# Reading a nanobody interface one variant at a time

The target is a VOC domain-containing protein from Bacillota.

Target sequence: MVNGRILGIAYNVIPVKNAKKSGEWFVSHFGFNIRNDRGNYISLFRDNRPIIDLIESDNDTRAVFEVNGRSRWVVTFFTDDIESLHMRLTSEGVTTRPISNEGIYGKFFVFEDLDGNLFDVWEHKDCELIF

Starting nanobody, numbered sequentially along its chain: QVQLVESGGGMVQPGGSLRLSCAASGFFPQNTIYSWVRRAPGKGPEWVSTIHGFFSTTSYADSVKGRFTISRDNAKNTLYLQMNSLKPEDTALYYCTAQILDRDAEGSRRYDYWGQGTQVTVSS

A model of the two together, with the target as the first chain:
């Protein structure tokens, strides 16, 4: 084993307009726990694992970028049941795109948060082997 | 720039073994599926085996199950096909292929890439 390895991503940071409002939105729809709340900075956890931090940004900045004029997300979440998650988020009024069944690659959908940040969701039969 | 280069083909007697290699450069494991496809004389392409670039997921054509094994070594950017218990029916030009899944907010697209092929001949 080589010393000084990157062990993984600890958490991701997402720009938002209102950290409290966005934090409550993520708790409501995804069941994350708010661990830290400094007004303009909120950390969201699943159990004891950090998932994302929400930080109020100075500008209208979003976790989205463009390649060849087409928008892309910065974060991909894994899920163990993409159909149940998609149905629930959609029924709760979250902006979601249809599930894309990509065969051996797995199943995917995209959703938007309150501020237009894009997130990908990926279900693969082998994804739980990583966690 | 992507590149797929096969090697390891040759002549072998029925019941023998060969190991094909494919040097695959320019691909990212998380969005790539690698396959072996073969073309026998006078026939169209026949899918042989597939492996996910990132996960352990593999699949095989019924005609090769139990005899062929696909694997990869991501540190070496190399894909392998171990072929055992070879039959005359396995004679073909074997291609290494890669398919990239490209997704964005507009939808998904797939791009296919093929190597030049390596000849496997199984005969007495």
């Amino acid at each position: 084993m080589v010393n000084g390895r990157i062990l993984g991503i600890a958490y991701n940071v997402i720009p938002v307009k209102n950290a409290k409002k966005s934090g409550e939105w993520f708790v409501s729809h995804f069941g994350f726990n708010i661990r830290n709340d400094r007004g303009n900075y909120i950390s969201l956890f699943r159990d004891n694992r950090p998932i994302i931090d929400l930080i109020e940004s100075d500008n209208d900045t979003r976790a989205v970028f463009e390649v060849n004029g087409r928008s892309r997300w910065v974060v991909t979440f894994f899920t163990d049941d993409i159909e149940s998650l998609h149905m629930r988020l959609t029924s709760e009024g979250v902006t979601t795109r249809p599930i894309s069944n990509e065969g051996i690659y797995g199943k995917f959908f995209v959703f938007e948060d309150l501020d237009g940040n894009l997130f990908d969701v990926w279900e693969h039969k082998d994804c739980e082997l990583i966690f | 720039q992507v590149q797929l280069v096969e090697s390891g083909g040759g002549m072998v007697q029925p019941g023998g073994s060969l190991r094909l290699s494919c040097a695959a450069s320019g691909f990212f494991p998380q969005n790539t599926i690698y396959s072996w496809v073969r073309r026998a004389p006078g026939k169209g392409p026949e899918w042989v085996s597939t492996i996910h670039g990132f996960f352990s997921t593999t699949s095989y054509a019924d005609s090769v199950k139990g005899r062929f094994t696909i694997s990869r070594d991501n540190a070496k950017n190399t894909l392998y096909l171990q072929m055992n218990s070879l039959k005359p029916e396995d004679t073909a030009l074997y291609y290494c292929t890669a398919q990239i899944l490209d997704r964005d907010a507009e939808g998904s697209r797939r791009y296919d890439y093929w190597g030049q092929g390596t000849q496997v001949t199984v005969s007495s």

All structures and binding changes described here are computational predictions, not experimental observations.

## 1. I100L and R103V

What happens when the binder's CDR3 loop takes I100L and R103V together? Predicted affinity decreases sharply, and the starting design remains the incumbent.

I100 only grazes target Y105, but R103 lies against target W73 and F108, forms a salt bridge with D120 and hydrogen bonds through its backbone to R72. Valine has neither arginine's reach nor its charge, which makes R103V the likelier culprit. The model cannot place this variant reliably, however, and the two effects are not separated.

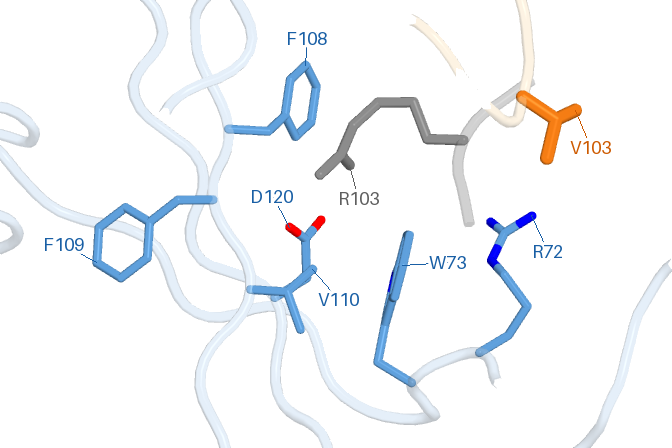
R103V beside target R72, W73, F108 and D120, with the old side chain gray, the new one orange and target residues blue. Here and below, any dashes link polar atoms that lie close in one sampled model; the text follows the consensus of the predictions, so the two can differ.

## 2. I100V

Does shortening binder I100 by a methyl group, with I100V alone, make a difference? Predicted affinity is essentially unchanged, so the incumbent stays.

Valine brushes target Y105 just as isoleucine does. A side chain this lightly engaged probably has little packing to lose.

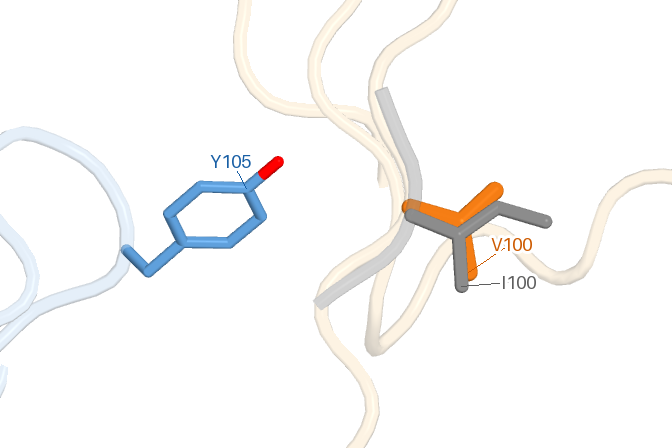
I100V beside target Y105.

## 3. N31Y and R103L

How does the binder fare with N31Y in CDR1 and R103L in CDR3? By the model it is much less likely to bind, and neither substitution is kept.

No dependable bound structure emerges to show what tyrosine does in place of N31, which only skims target Y105. Leucine at 103 could in principle cover aromatic rings, but it cannot pair with the negative charge of target D120.

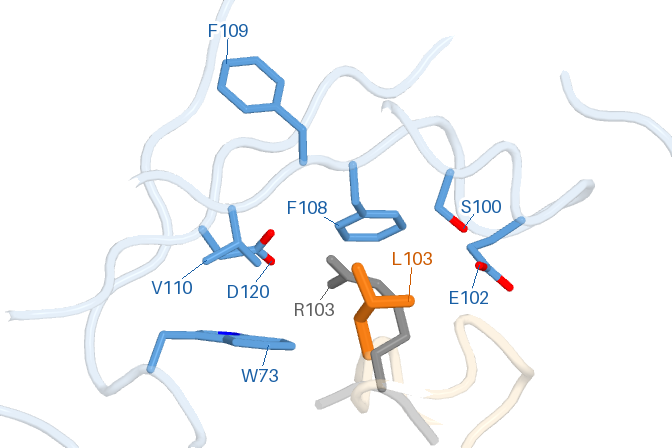
R103L among target W73, E102, F108 and D120.

## 4. R103L

What does R103L do on its own? It causes a large decrease in predicted affinity, leaving the incumbent in place.

Again the model finds no convincing way to dock the binder, so this substitution suffices to explain the previous result without N31Y. The site appears to need both parts of arginine: a long stem along target W73 and F108, and a positive tip at D120.

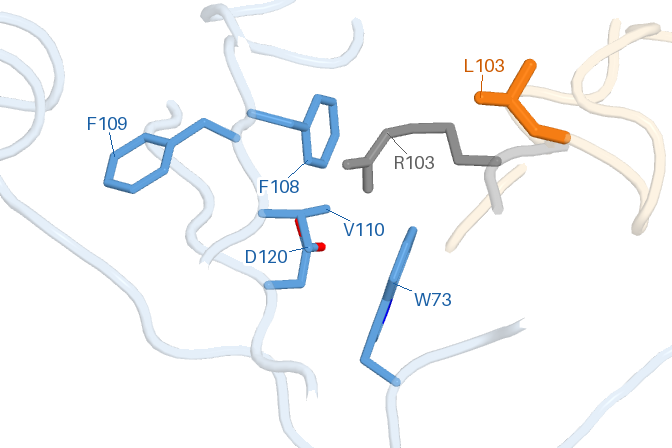
R103L overlaid on the incumbent's pose, near target W73, F108 and D120.

## 5. Q99L and S108N

What follows from changing two polar CDR3 residues with Q99L and S108N? Predicted affinity falls steeply, and the pair is dropped.

In the incumbent, Q99 hydrogen bonds to target Y105 through both side chain and backbone, while S108 hydrogen bonds to target E102. Leucine's side chain cannot make such bonds, and asparagine holds its polar group farther out than serine. With the variant's placement uncertain, either could be responsible.

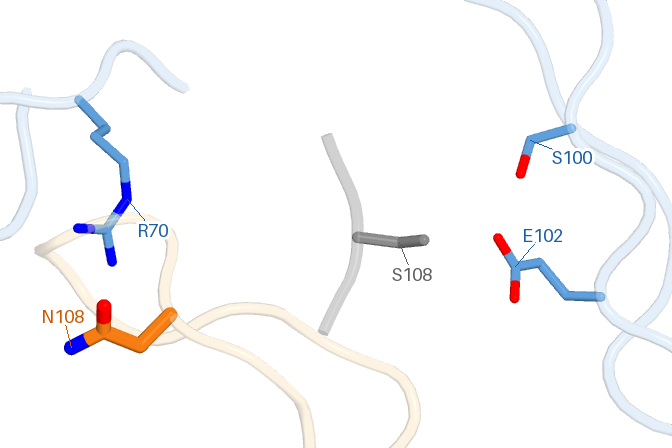
S108N overlaid on the incumbent's pose, near target R70, S100 and E102.

## 6. F28T and H52N

What if two rings give way to small polar side chains, through F28T in CDR1 and H52N in CDR2? Predicted affinity increases greatly, and this variant becomes the incumbent.

Binder position 28 has no lasting target contact before or after. H52 rests on target I104, whereas N52 only grazes I104 and H124. Nearby, binder F54 gains packing against target F78 and W122, and binder T57 trades packing on target I104 for D126. The smaller residue at 52 may let CDR2 settle onto the aromatic patch, although a contribution from F28T cannot be excluded.

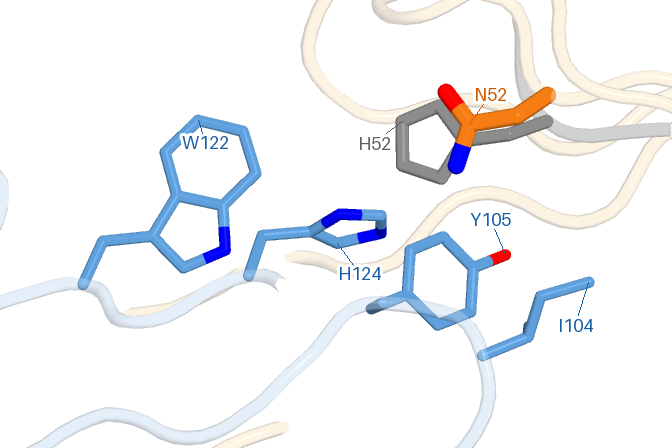
H52N near target I104, Y105, W122 and H124.

## 7. F55W

How does CDR2 respond to a larger aromatic ring, F55W? The model rates binding as far less likely, so phenylalanine stays.

F55 nestles among target F78, W122, H124, D126, C127 and I130. Tryptophan adds a hydrogen bond to H124 but loses the packing with W122, D126 and I130. The pocket seems shaped for the smaller ring, and the added bond evidently does not repay a poorer fit.

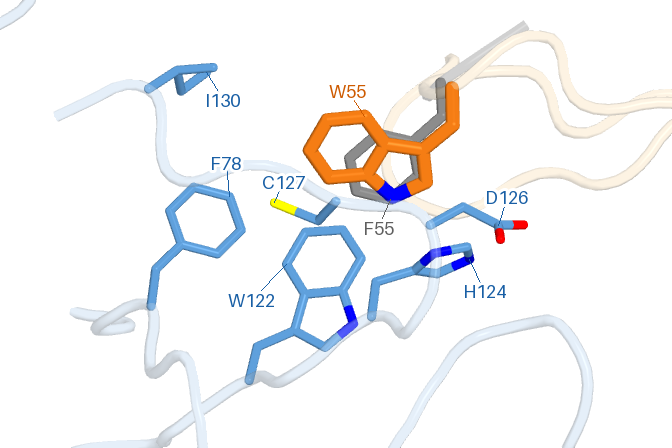
F55W among target F78, W122, H124, D126, C127 and I130.

## 8. N31L

What comes of N31L, which swaps a CDR1 amide for a hydrocarbon of similar size? Predicted affinity increases, making this the new incumbent.

Where N31 barely reaches target Y105, L31 lies against target F108 and W122. Those aromatic surfaces suit a nonpolar partner, so burying them is a plausible source of the gain. Binder Q99 loses its side-chain hydrogen bond to target Y105, apparently an affordable cost.

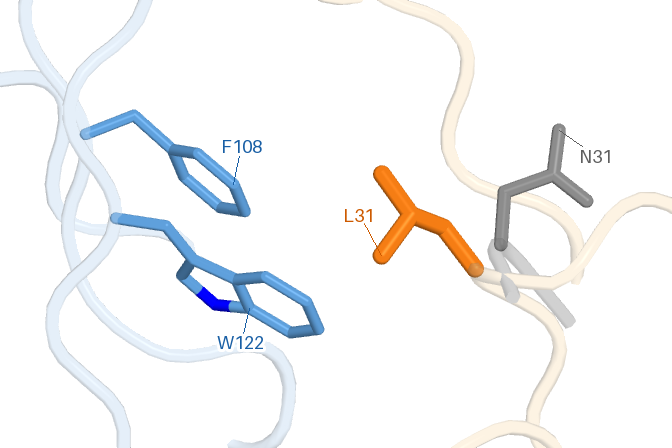
N31L beside target F108 and W122.

## 9. E106D and S108G

What is the effect of trimming two CDR3 side chains with E106D and S108G? A large decrease in predicted affinity follows, and the incumbent stands.

E106 leans on target R70, while the shorter D106 only skims R70 and R97. Glycine removes the hydroxyl that bonds to target E102 and may also loosen the loop. Binder Q99 gains packing and a hydrogen bond with target Y105, but not enough to compensate. Which substitution costs more is unresolved.

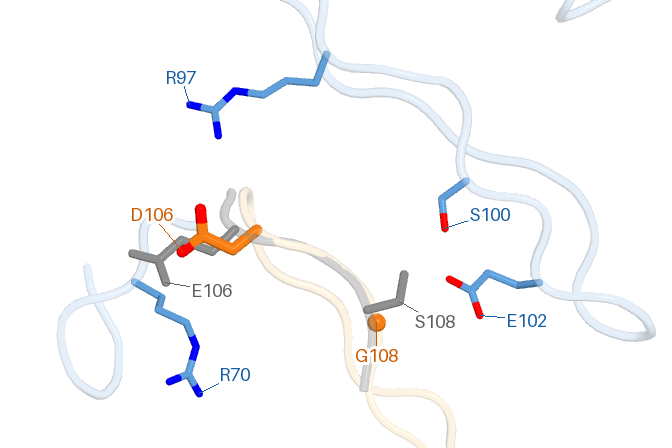
E106D and S108G near target R70, R97, S100 and E102.

## 10. N52S and D104E

Do two conservative substitutions, N52S in CDR2 and D104E in CDR3, matter? By the model, they make the nanobody much less likely to bind, and both are discarded.

S52 loses asparagine's light touch on target I104 and H124. E104 keeps aspartate's packing on target R70 and R72 and its salt bridge to R70. Binder E106 slips off target R70, though, and binder R109 moves away from the like charge of target R72. These modest shifts do not clearly explain so large a decrease.

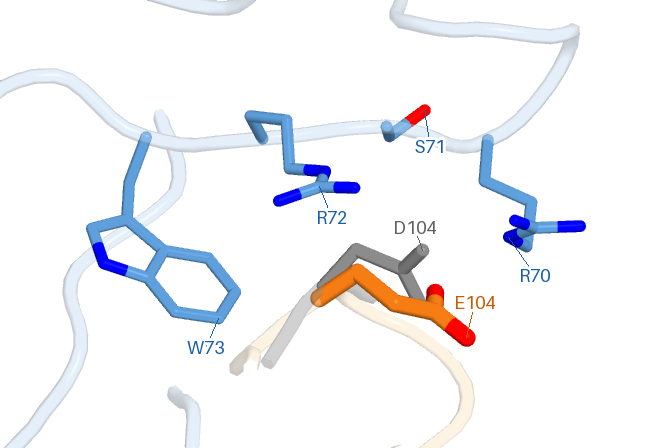
D104E beside target R70, S71, R72 and W73.

## 11. R103F and R109W

What happens if two CDR3 arginines turn aromatic, with R103F and R109W? Predicted affinity drops heavily, and the incumbent is retained.

R109 touches target R70 and sits near the positive charges of both R70 and R72, so a neutral residue might ease repulsion. Phenylalanine at 103, however, cannot form the salt bridge to target D120. The variant has no trustworthy pose, echoing R103L, although the bulky W109 may contribute.

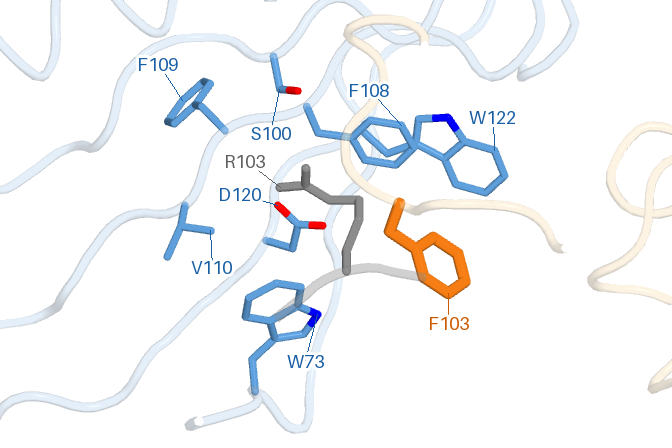
R103F overlaid on the incumbent's pose, near target W73, F108, D120 and W122.

## 12. R109S and R110N

And if neighboring CDR3 arginines become small and polar, with R109S and R110N? Predicted affinity decreases, so both arginines stay.

S109 escapes the repulsion from target R70 and R72 but loses steady contact altogether. N110 only brushes target E102 and Y105, where R110 has a salt bridge and packing, respectively. The loop also shifts: binder I100 and D104 gain backbone hydrogen bonds, while binder D102 and R103 lose polar links to target R72. Losing the charge pair with E102 is a plausible cause, but it is not tested alone.

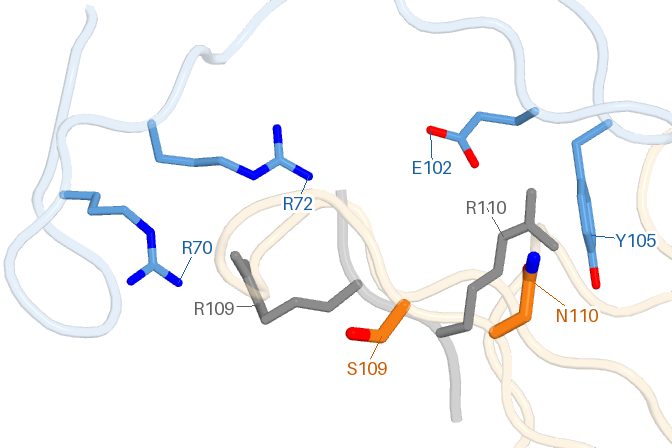
R109S and R110N near target R70, R72, E102 and Y105.

## 13. Q99F

How does an aromatic ring at the start of CDR3, Q99F, compare? Predicted affinity holds about level, and the incumbent keeps Q99.

Both residues hydrogen bond to target Y105 through their backbone. That bond does not require glutamine, and the new ring adds no steady packing, which probably explains the tie.

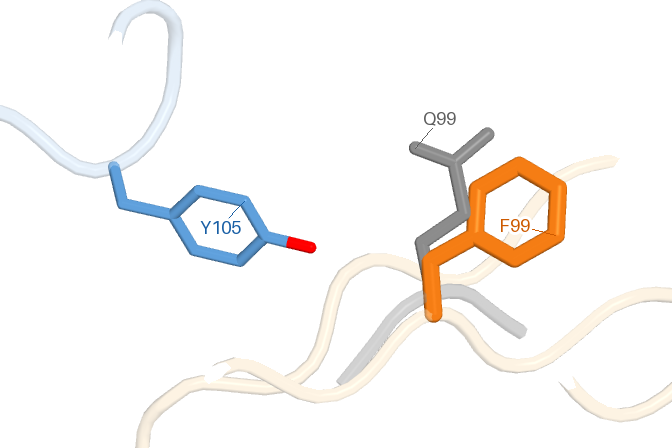
Q99F beside target Y105.

## 14. Q30G and E106M

What results from pairing Q30G in CDR1 with E106M in CDR3? The model finds this variant more likely to bind, and it takes over as incumbent.

Neither residue at binder position 30 holds a target contact. M106 lies against target R70 as glutamate does, suggesting that length matters here more than negative charge. Target Y105 also gains packing from binder L31 and a hydrogen bond with the backbone of binder I100. Either substitution could lie behind this closer fit.

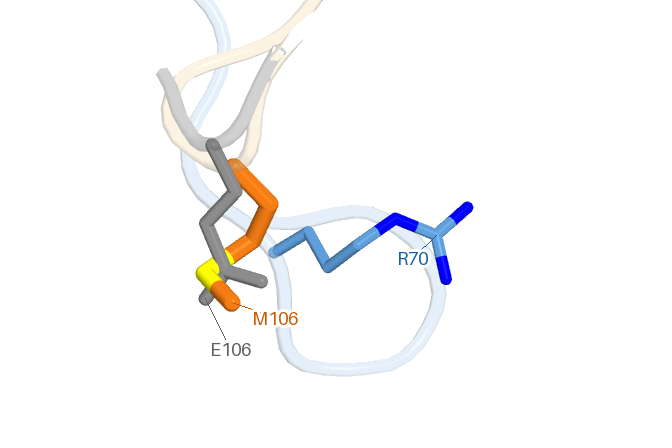
E106M beside target R70.

## 15. F55V and R103L

Where does combining F55V in CDR2 with R103L in CDR3 lead? Predicted affinity decreases drastically, and the incumbent is unchanged.

The model settles on no reliable complex. Valine is probably too small to fill the space F55 occupies between target F78, W122 and I130, and leucine again forfeits the salt bridge to target D120. Since R103L is so damaging alone, the cost of F55V remains unknown.

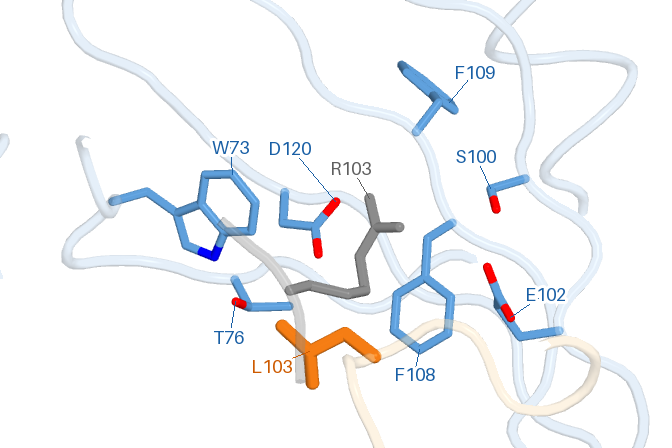
R103L overlaid on the incumbent's pose, near target W73, E102, F108 and D120.

## 16. L101I

Does the target distinguish leucine from its isomer, with L101I in CDR3? Predicted affinity is much lower, so leucine is kept.

L101 contacts target E102, Y105 and F108. Isoleucine, which branches closer to the backbone, no longer reaches F108. Target Y105 also loses its hydrogen bond with binder I100 and its packing with binder R110. Size and hydrophobicity are nearly identical, so shape is the likely explanation.

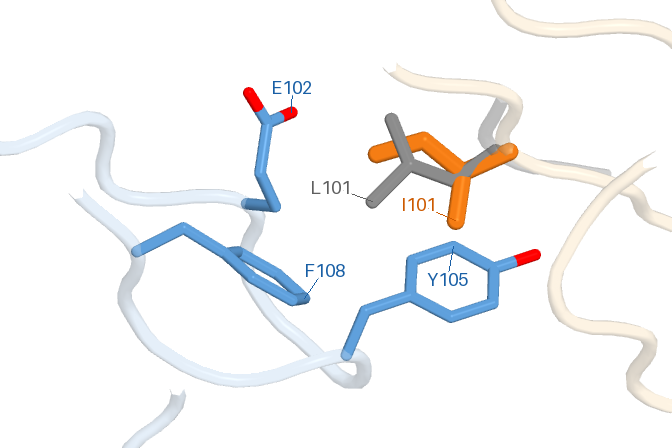
L101I among target E102, Y105 and F108.

## 17. I33V and Q99W

What about shrinking a CDR1 residue with I33V while enlarging a CDR3 residue with Q99W? Binding becomes far less likely by the model, and neither is carried forward.

I33 spans target I104 and Y105, whereas valine reaches only Y105. W99 presses against target Y105, but the backbone hydrogen bonds from binder positions 99 and 100 to that tyrosine disappear. Lost packing, a backbone displaced by tryptophan, or both could account for the result.

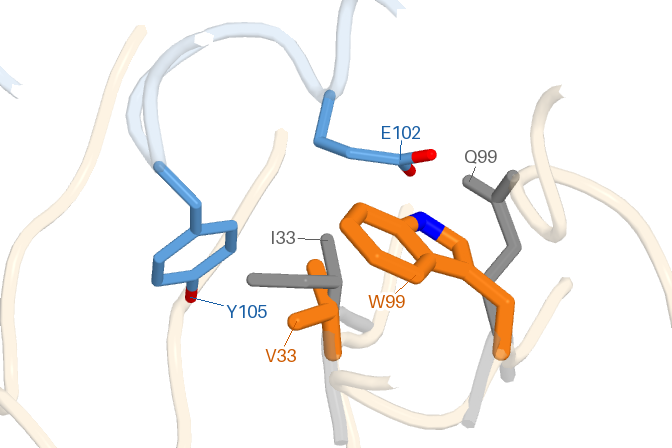
I33V and Q99W near target E102 and Y105, with the incumbent overlaid on the variant's pose.

## What this target wants from a binder

The best design overall is variant 14, which carries F28T, Q30G, N31L, H52N and E106M. Its predicted affinity is far higher than the starting design's, and its interface is modelled with confidence.

Final sequence: QVQLVESGGGMVQPGGSLRLSCAASGFTPGLTIYSWVRRAPGKGPEWVSTINGFFSTTSYADSVKGRFTISRDNAKNTLYLQMNSLKPEDTALYYCTAQILDRDAMGSRRYDYWGQGTQVTVSS

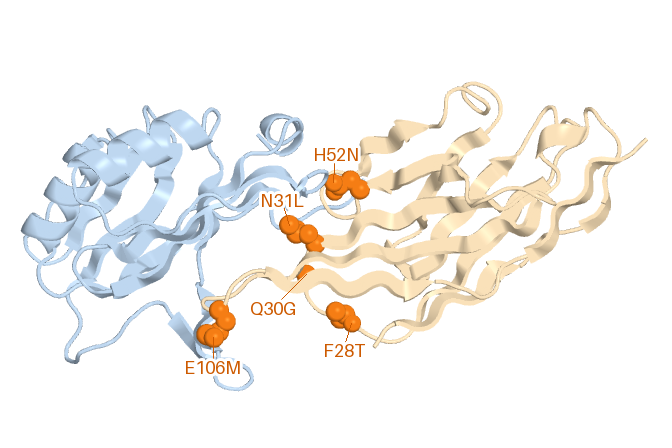
The final complex, with the target pale blue, the binder pale orange and side chains that differ from the start as orange spheres.

The predictions favor closely fitted nonpolar side chains over the target's aromatic surfaces. In CDR2, F54 and F55 cover target W122 and I130, with F55 also reaching F78. Binder L31, I33 and L101 surround target Y105, and both leucines touch F108. Leucine at 31 is the only gain traced to a single substitution; N52 with T28, and M106 with G30, are favored as pairs.

In CDR3 the predictions favor matched charges: above all binder R103 with target D120, supported by binder D102 and D104 with target R72 and R70, and binder R110 with target E102. The favored designs also keep the S108 hydroxyl and a long side chain at 106. Binder positions 99 and 100, which bond through the backbone, tolerate phenylalanine and valine respectively.

By the model, the substitutions to avoid are a hydrophobic residue at 103, tryptophan at 55 and isoleucine at 101. Pairs that alter I33, D104, S108 or R110 also lower predicted affinity, so those binder positions call for caution even when a substitution looks conservative.